A glutamate on a helix, with leucines for neighbours, marked the site where a nanobody was modelled against a BrnT family toxin from Alphaproteobacteria.

Target sequence: MIFEWDANKAQINLEKHGVSFELATLIFEDIDRITVKDTRHDYGEERNIILGQVVGRVLVVVTTERDTTQTIRIISARKANKREGRRYDDR

Starting nanobody: QVKLQESGGGLVQPGESLTLSCAVSVRNSRILIMGWYRQAPGKQREMVASIPSRSSVAYLDSVKGRFTVSRDNTKNTVKLQMNSLKPEDTAIYYCNAYVESDDEVNQYWGQGTQVTVSS

Here is the predicted structure of the unmutated complex.
């Protein structure tokens, strides 16, 4: 599995949300993670919202996938809110 | 105690190769992620390569296809093979590890090793 991200967006995300994209990659080790398509906007690309656990915390990670390279691009990562945490718990 | 010992830096010509190595020593802890950052003068430290698991890697876009990161979980060693080096790769390279201890995750750094690619 190959990950990539924009270095500036990773730094902004870390400052804003306290979550590094390196740690966010560990969400893919959660076999119980929930993946849904992000339909909130027309992004010009398909985005996925992943709800999963990393080191005892539930995170929300937004990604895109590069079809031909099986590369996952990380767009954002943050801690889940209360509603999202309940959704993960009720899985 | 987490200790990171780096080696392999140096001065090379453009197009040449270097291999960086780092041994990560931990006690009563689990190493989650190992990797390499770099910092050039006047710039922010940036991720070059990260290896969260044996089957998962991340690379800075400008080094893809030229650099290869690998880890040996038996020796807790991370290596960075740097091929086709360019003057823009000149920086101090830092070994990095994310380590879980007592339900906390902390990031640890080596002292850095200088890589200089002459123009």

All structures and binding effects here are computed best guesses, and none was measured.

That glutamate, target E22, hydrogen-bonded to binder Y37. Binder L32 and I33 in CDR1 and Y98 in CDR3 together covered the helix at target E22, L23 and L26. In CDR2, binder V57 paired its backbone with target M1 and F3.

Computed against this starting baseline, L32M+S55T+Y98M was negative for binding. Binder M32 and T55 preserved the old contacts with target L26 and M1. M98 still lay against target E22 but lacked the tyrosine's hydrogen bond to S20 and contact with L23, making it the likeliest cause.

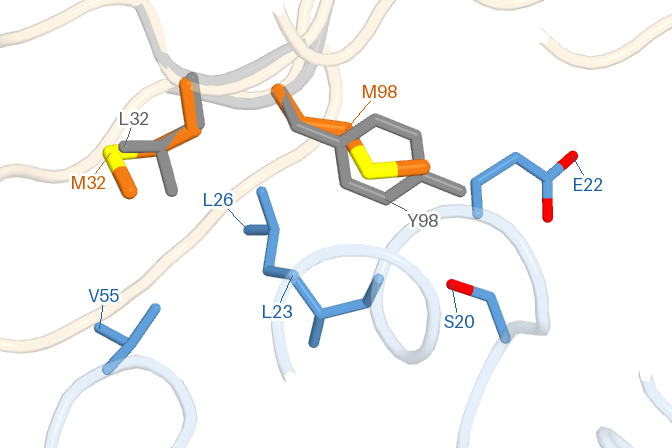
Y98M and L32M beside target S20, E22, L23, L26 and V55, with old side chains gray, new ones orange and target residues blue. Throughout, dashed lines are the polar contacts of just the one model drawn; the text goes by what most predictions agree on, which may be fewer bonds.

S53D+Y98F was logged, and predicted affinity worsened sharply. Phenylalanine kept the ring's packing but could not hydrogen-bond to target S20. In CDR2, D53 brought an acid near target E29, where serine had made no lasting contact. Charge repulsion, the missing hydroxyl or both may have been responsible.

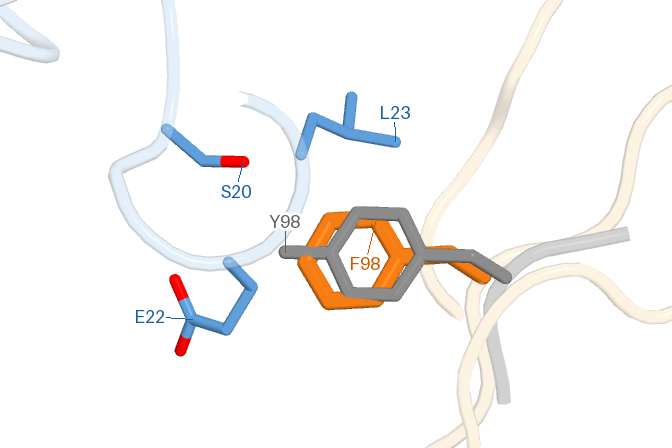
Y98F beside target S20, E22 and L23.

All told, the S53T+Y98R+E100S variant was predicted to bind far more weakly. It could not be placed reliably, so its contacts offered no explanation. The mutations removed both the ring that had covered target E22 and L23 and the CDR3 glutamate that had rested on target V55.

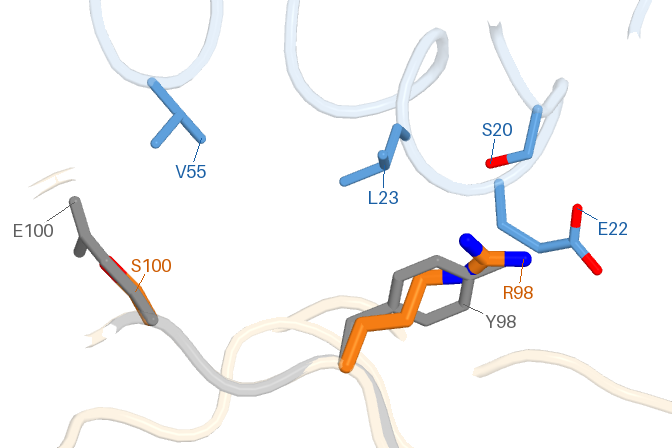
Y98R and E100S laid onto the baseline pose, with target S20, E22, L23 and V55.

Computed against the baseline, I33F+S50G+S56Y was strongly negative for binding. In CDR2, Y56 reached beyond target F3 to M1 and F28, while G50 gave up a faint contact with target E22. F33 lost target L23 and L26, and hydrogen bonds to target M1 and S20 disappeared. The gains, including a bond from binder S53 to target E29, apparently could not compensate.

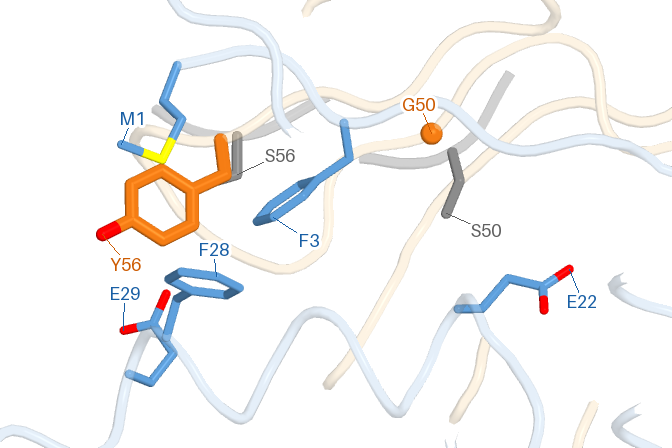
S56Y and S50G beside target M1, F3, E22, F28 and E29.

With S56D logged alone, predicted affinity fell steeply. Serine had sat against target F3, and the aspartate variant found no dependable pose. A charge may be poorly tolerated beside that aromatic ring.

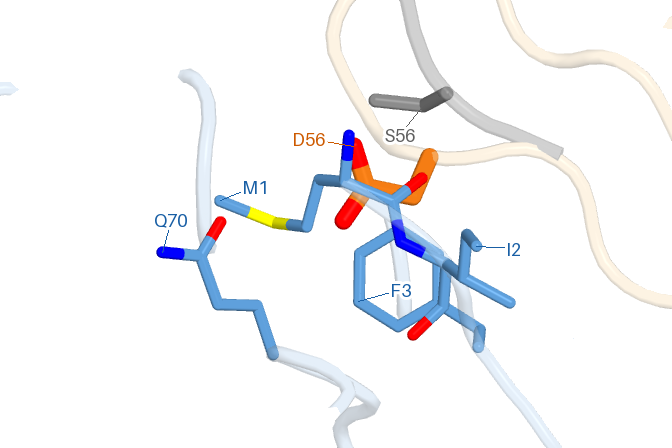
S56D laid onto the baseline pose, with target M1, I2, F3 and Q70.

Overall, the L32Y variant was expected to bind more weakly. Leucine had rested on target L26, whereas tyrosine met target I12 in a shifted pose. The larger ring perhaps did not fit the original seat.

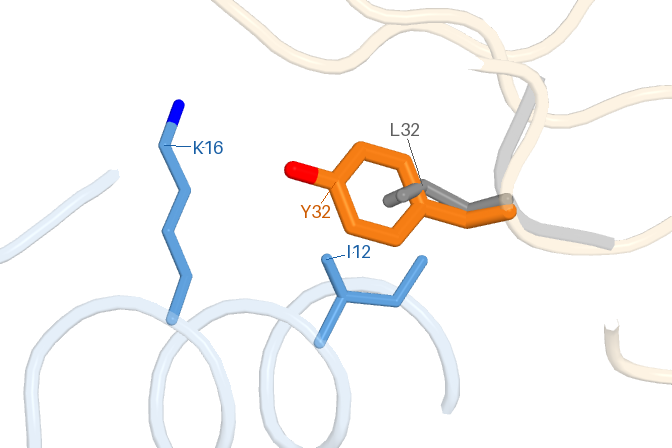
L32Y near target I12 and K16, with the old binder laid onto the new pose.

Against the baseline, S56G+Y59F+Y98D computed as strongly negative for binding. G56 only grazed target M1 and F3, and D98 only grazed target S20 and L23. CDR2 gained backbone hydrogen bonds, including one from F59 to target F3, but lost one to target M1. Replacing a ring with an acid near target E22 plausibly contributed.

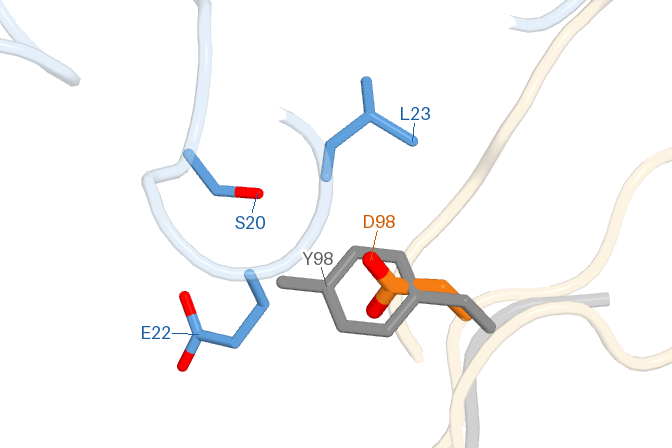
Y98D beside target S20, E22 and L23.

I33M was logged, and modelled affinity worsened greatly. Methionine held target E22 and L26 but lost L23, and new packing by binder L32, M47 and P52 did not make up for it. Branched isoleucine seemed to fit this helix better than a flexible, unbranched chain.

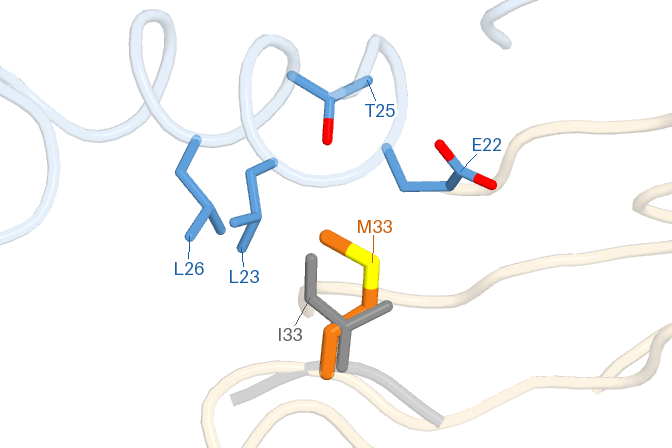
I33M beside target E22, L23, T25 and L26.

All told, the V105L variant bound more weakly in the prediction. This CDR3 side chain moved from target V55 to L23, while binder P52 settled against target T25. Leaving target V55 may have cost more than the new contacts returned.

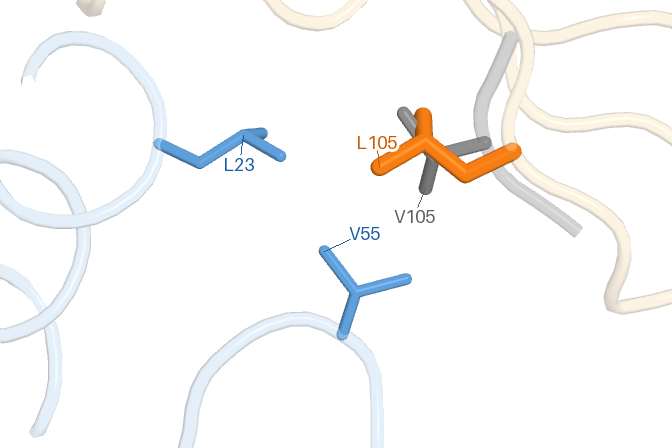
V105L beside target L23 and V55.

Computed against the still unchanged baseline, P52A was positive for binding and was carried forward. Proline in CDR2 had brushed target T25 and L26, and alanine brushed L26 and E29. Such light contacts did not explain the gain, though removing proline may have eased the backbone.

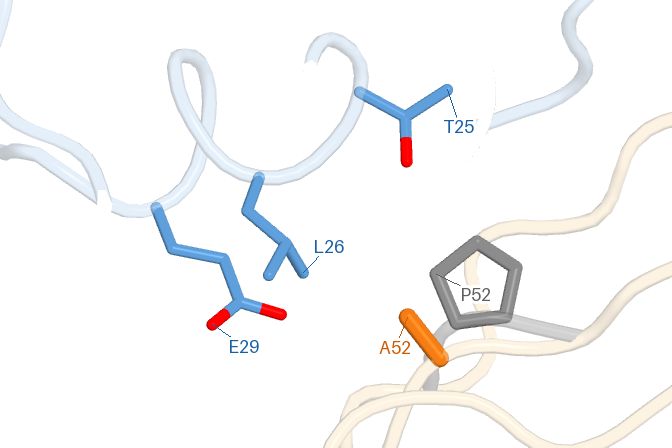
P52A beside target T25, L26 and E29.

S55T+A58I was logged on the new baseline, and predicted affinity dropped sharply. T55 turned a light contact with target M1 into a backbone hydrogen bond, and I58 met target F3 and W5 as alanine had. However, binder V57 left target I2, binder Y59 lost its backbone bond to target F3, and binder D61 lost its salt bridge to target R73. Added bulk may have pried the strands apart.

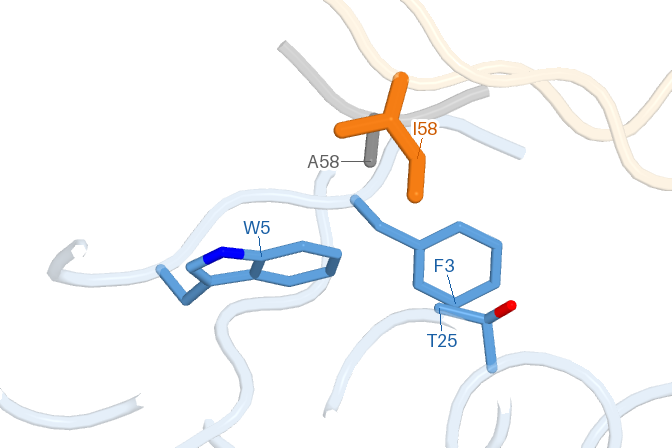
A58I beside target F3, W5 and T25.

Overall, the Y98N variant was predicted to bind much more weakly. Asparagine kept none of the tyrosine's contacts with target S20, E22 and L23. This mutation isolated the position, and suggested that a short polar side chain could not cover the helix.

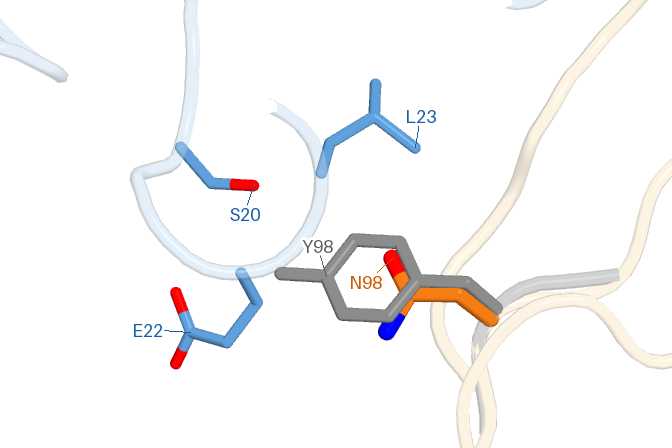
Y98N beside target S20, E22 and L23.

Computed against the baseline, S56G+Y98S was negative for binding. S98 also fell out of contact, G56 loosened from target F3, and binder V105 lost target L23. A new bond from the backbone of binder R54 to target E29 may have softened the loss.

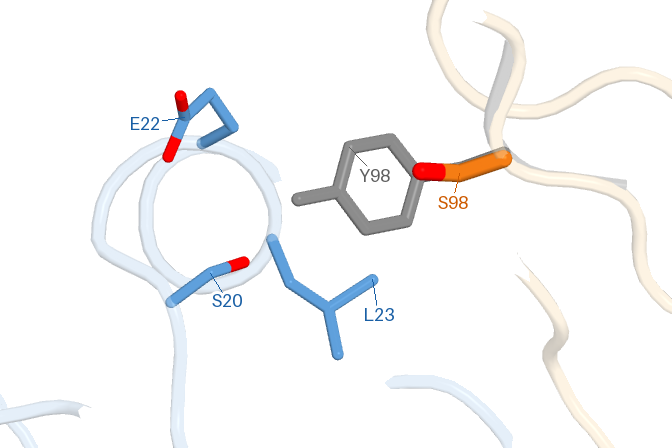
Y98S beside target S20, E22 and L23.

Y59R was logged, with predicted affinity roughly maintained, and was not kept. The backbone bond to target F3 survived the change of side chain. Arginine took over target I2 from binder V57, while salt bridges to target E4 and R73 vanished with little apparent net cost.

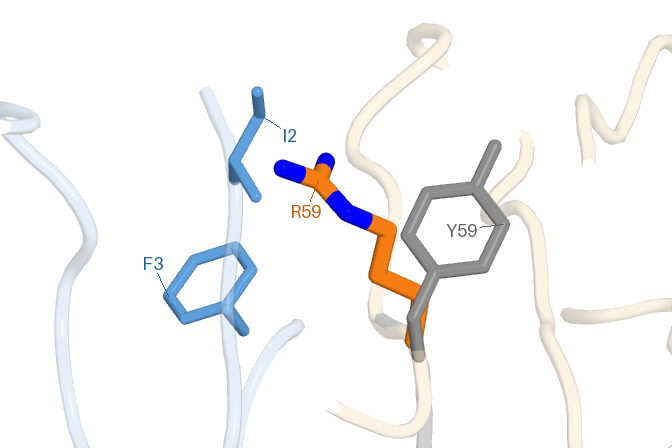
Y59R beside target I2 and F3.

All told, the A52R+S101L+D103G variant was predicted to bind more strongly, and it became the baseline. Where alanine had hardly reached, R52 lay along target F3, T25 and L26, hydrogen-bonded to T25 and formed a salt bridge with E22. Binder S50 also bonded to target E22, although binder Y98 lost its bond to target S20 and binder E100 eased off target V55. L101 made no lasting contact and G103 only skimmed target V55, so arginine was the probable source of the gain, though it was not tested alone.

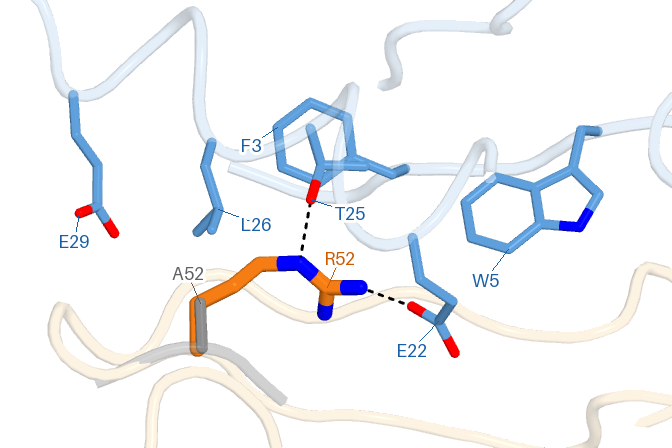
A52R among target F3, W5, E22, T25, L26 and E29.

Computed against that baseline, S56I+E100S+V105Y was negative for binding. S100 and Y105 met the same target residues as their predecessors. I56 added target E29 to its contact with F3, and binder R52 shifted from target F3 toward E29. Binder L32 lost target L26, and binder S50 its bond to target E22. Isoleucine may have crowded the arginine.

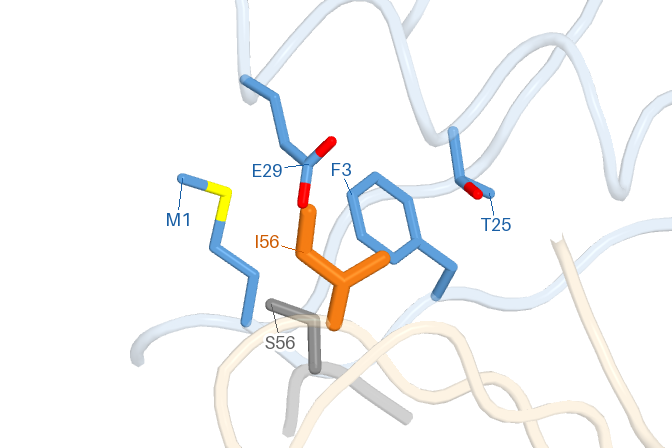
S56I beside target M1, F3, T25 and E29.

R30K was logged, and expected affinity held about level, so the baseline stood. Neither side chain at this CDR1 position engaged the target steadily, although binder E100 regained its packing against target V55.

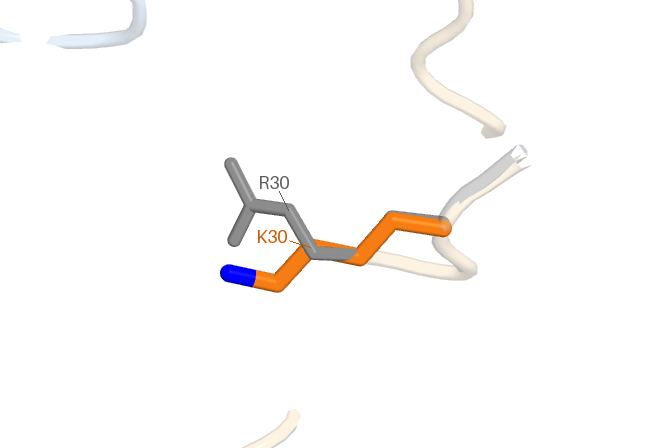
R30K, with no target residue near enough to draw.

Overall, the R54S+V105P variant was modelled as binding more strongly and was adopted. In CDR2, S54 kept the arginine's contact with target E29 and added a hydrogen bond. P105 stayed on target L23 and V55, binder E100 closed onto target V55, and binder E104 formed a salt bridge with target R57. Proline may have steadied CDR3, but the two mutations were not separated.

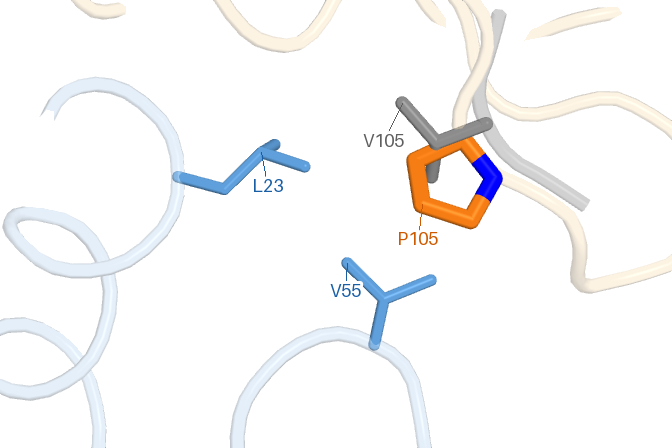
V105P beside target L23 and V55.

That variant, P52R+R54S+S101L+D103G+V105P relative to the start, was the best overall. It had a confidently modelled interface and far better predicted binding than the starting nanobody.

Final sequence: QVKLQESGGGLVQPGESLTLSCAVSVRNSRILIMGWYRQAPGKQREMVASIRSSSSVAYLDSVKGRFTVSRDNTKNTVKLQMNSLKPEDTAIYYCNAYVELDGEPNQYWGQGTQVTVSS

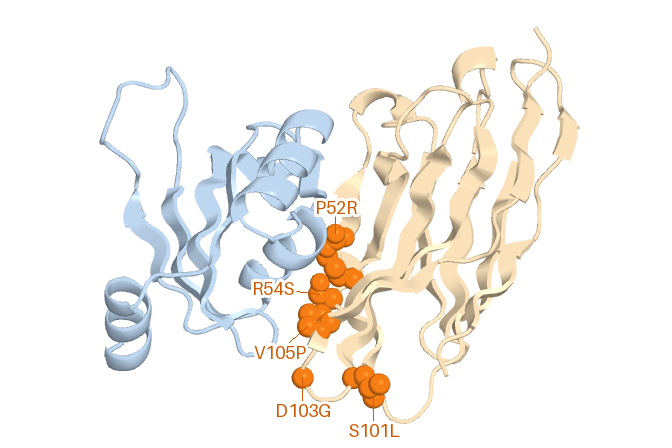
The whole final complex, with the target pale blue, the binder pale orange and side chains that differ from the start as orange spheres.

The predictions favored a binder that surrounded target E22 with polar partners and covered the hydrophobic surface beside it. Binder Y37, S50 and the long, positive R52 served the glutamate, while the small hydroxyl side chain of S54 suited target E29. Leucine at binder position 32, isoleucine at 33 and tyrosine at 98 covered target L23 and L26, and a compact proline at 105 spanned target L23 and V55. Along the target's first strand, the favored arrangement was backbone pairing through binder V57 and Y59, with small side chains at 56 and 58.

Binder positions 30 and 59 tolerated the substitutions tried. The predictions disfavored tyrosine at 32, leucine at 105 and every variant that replaced I33 or Y98. They also disfavored variants with acids at 53 or 56 or added bulk at 56 or 58, though among those mutations only S56D was tested alone.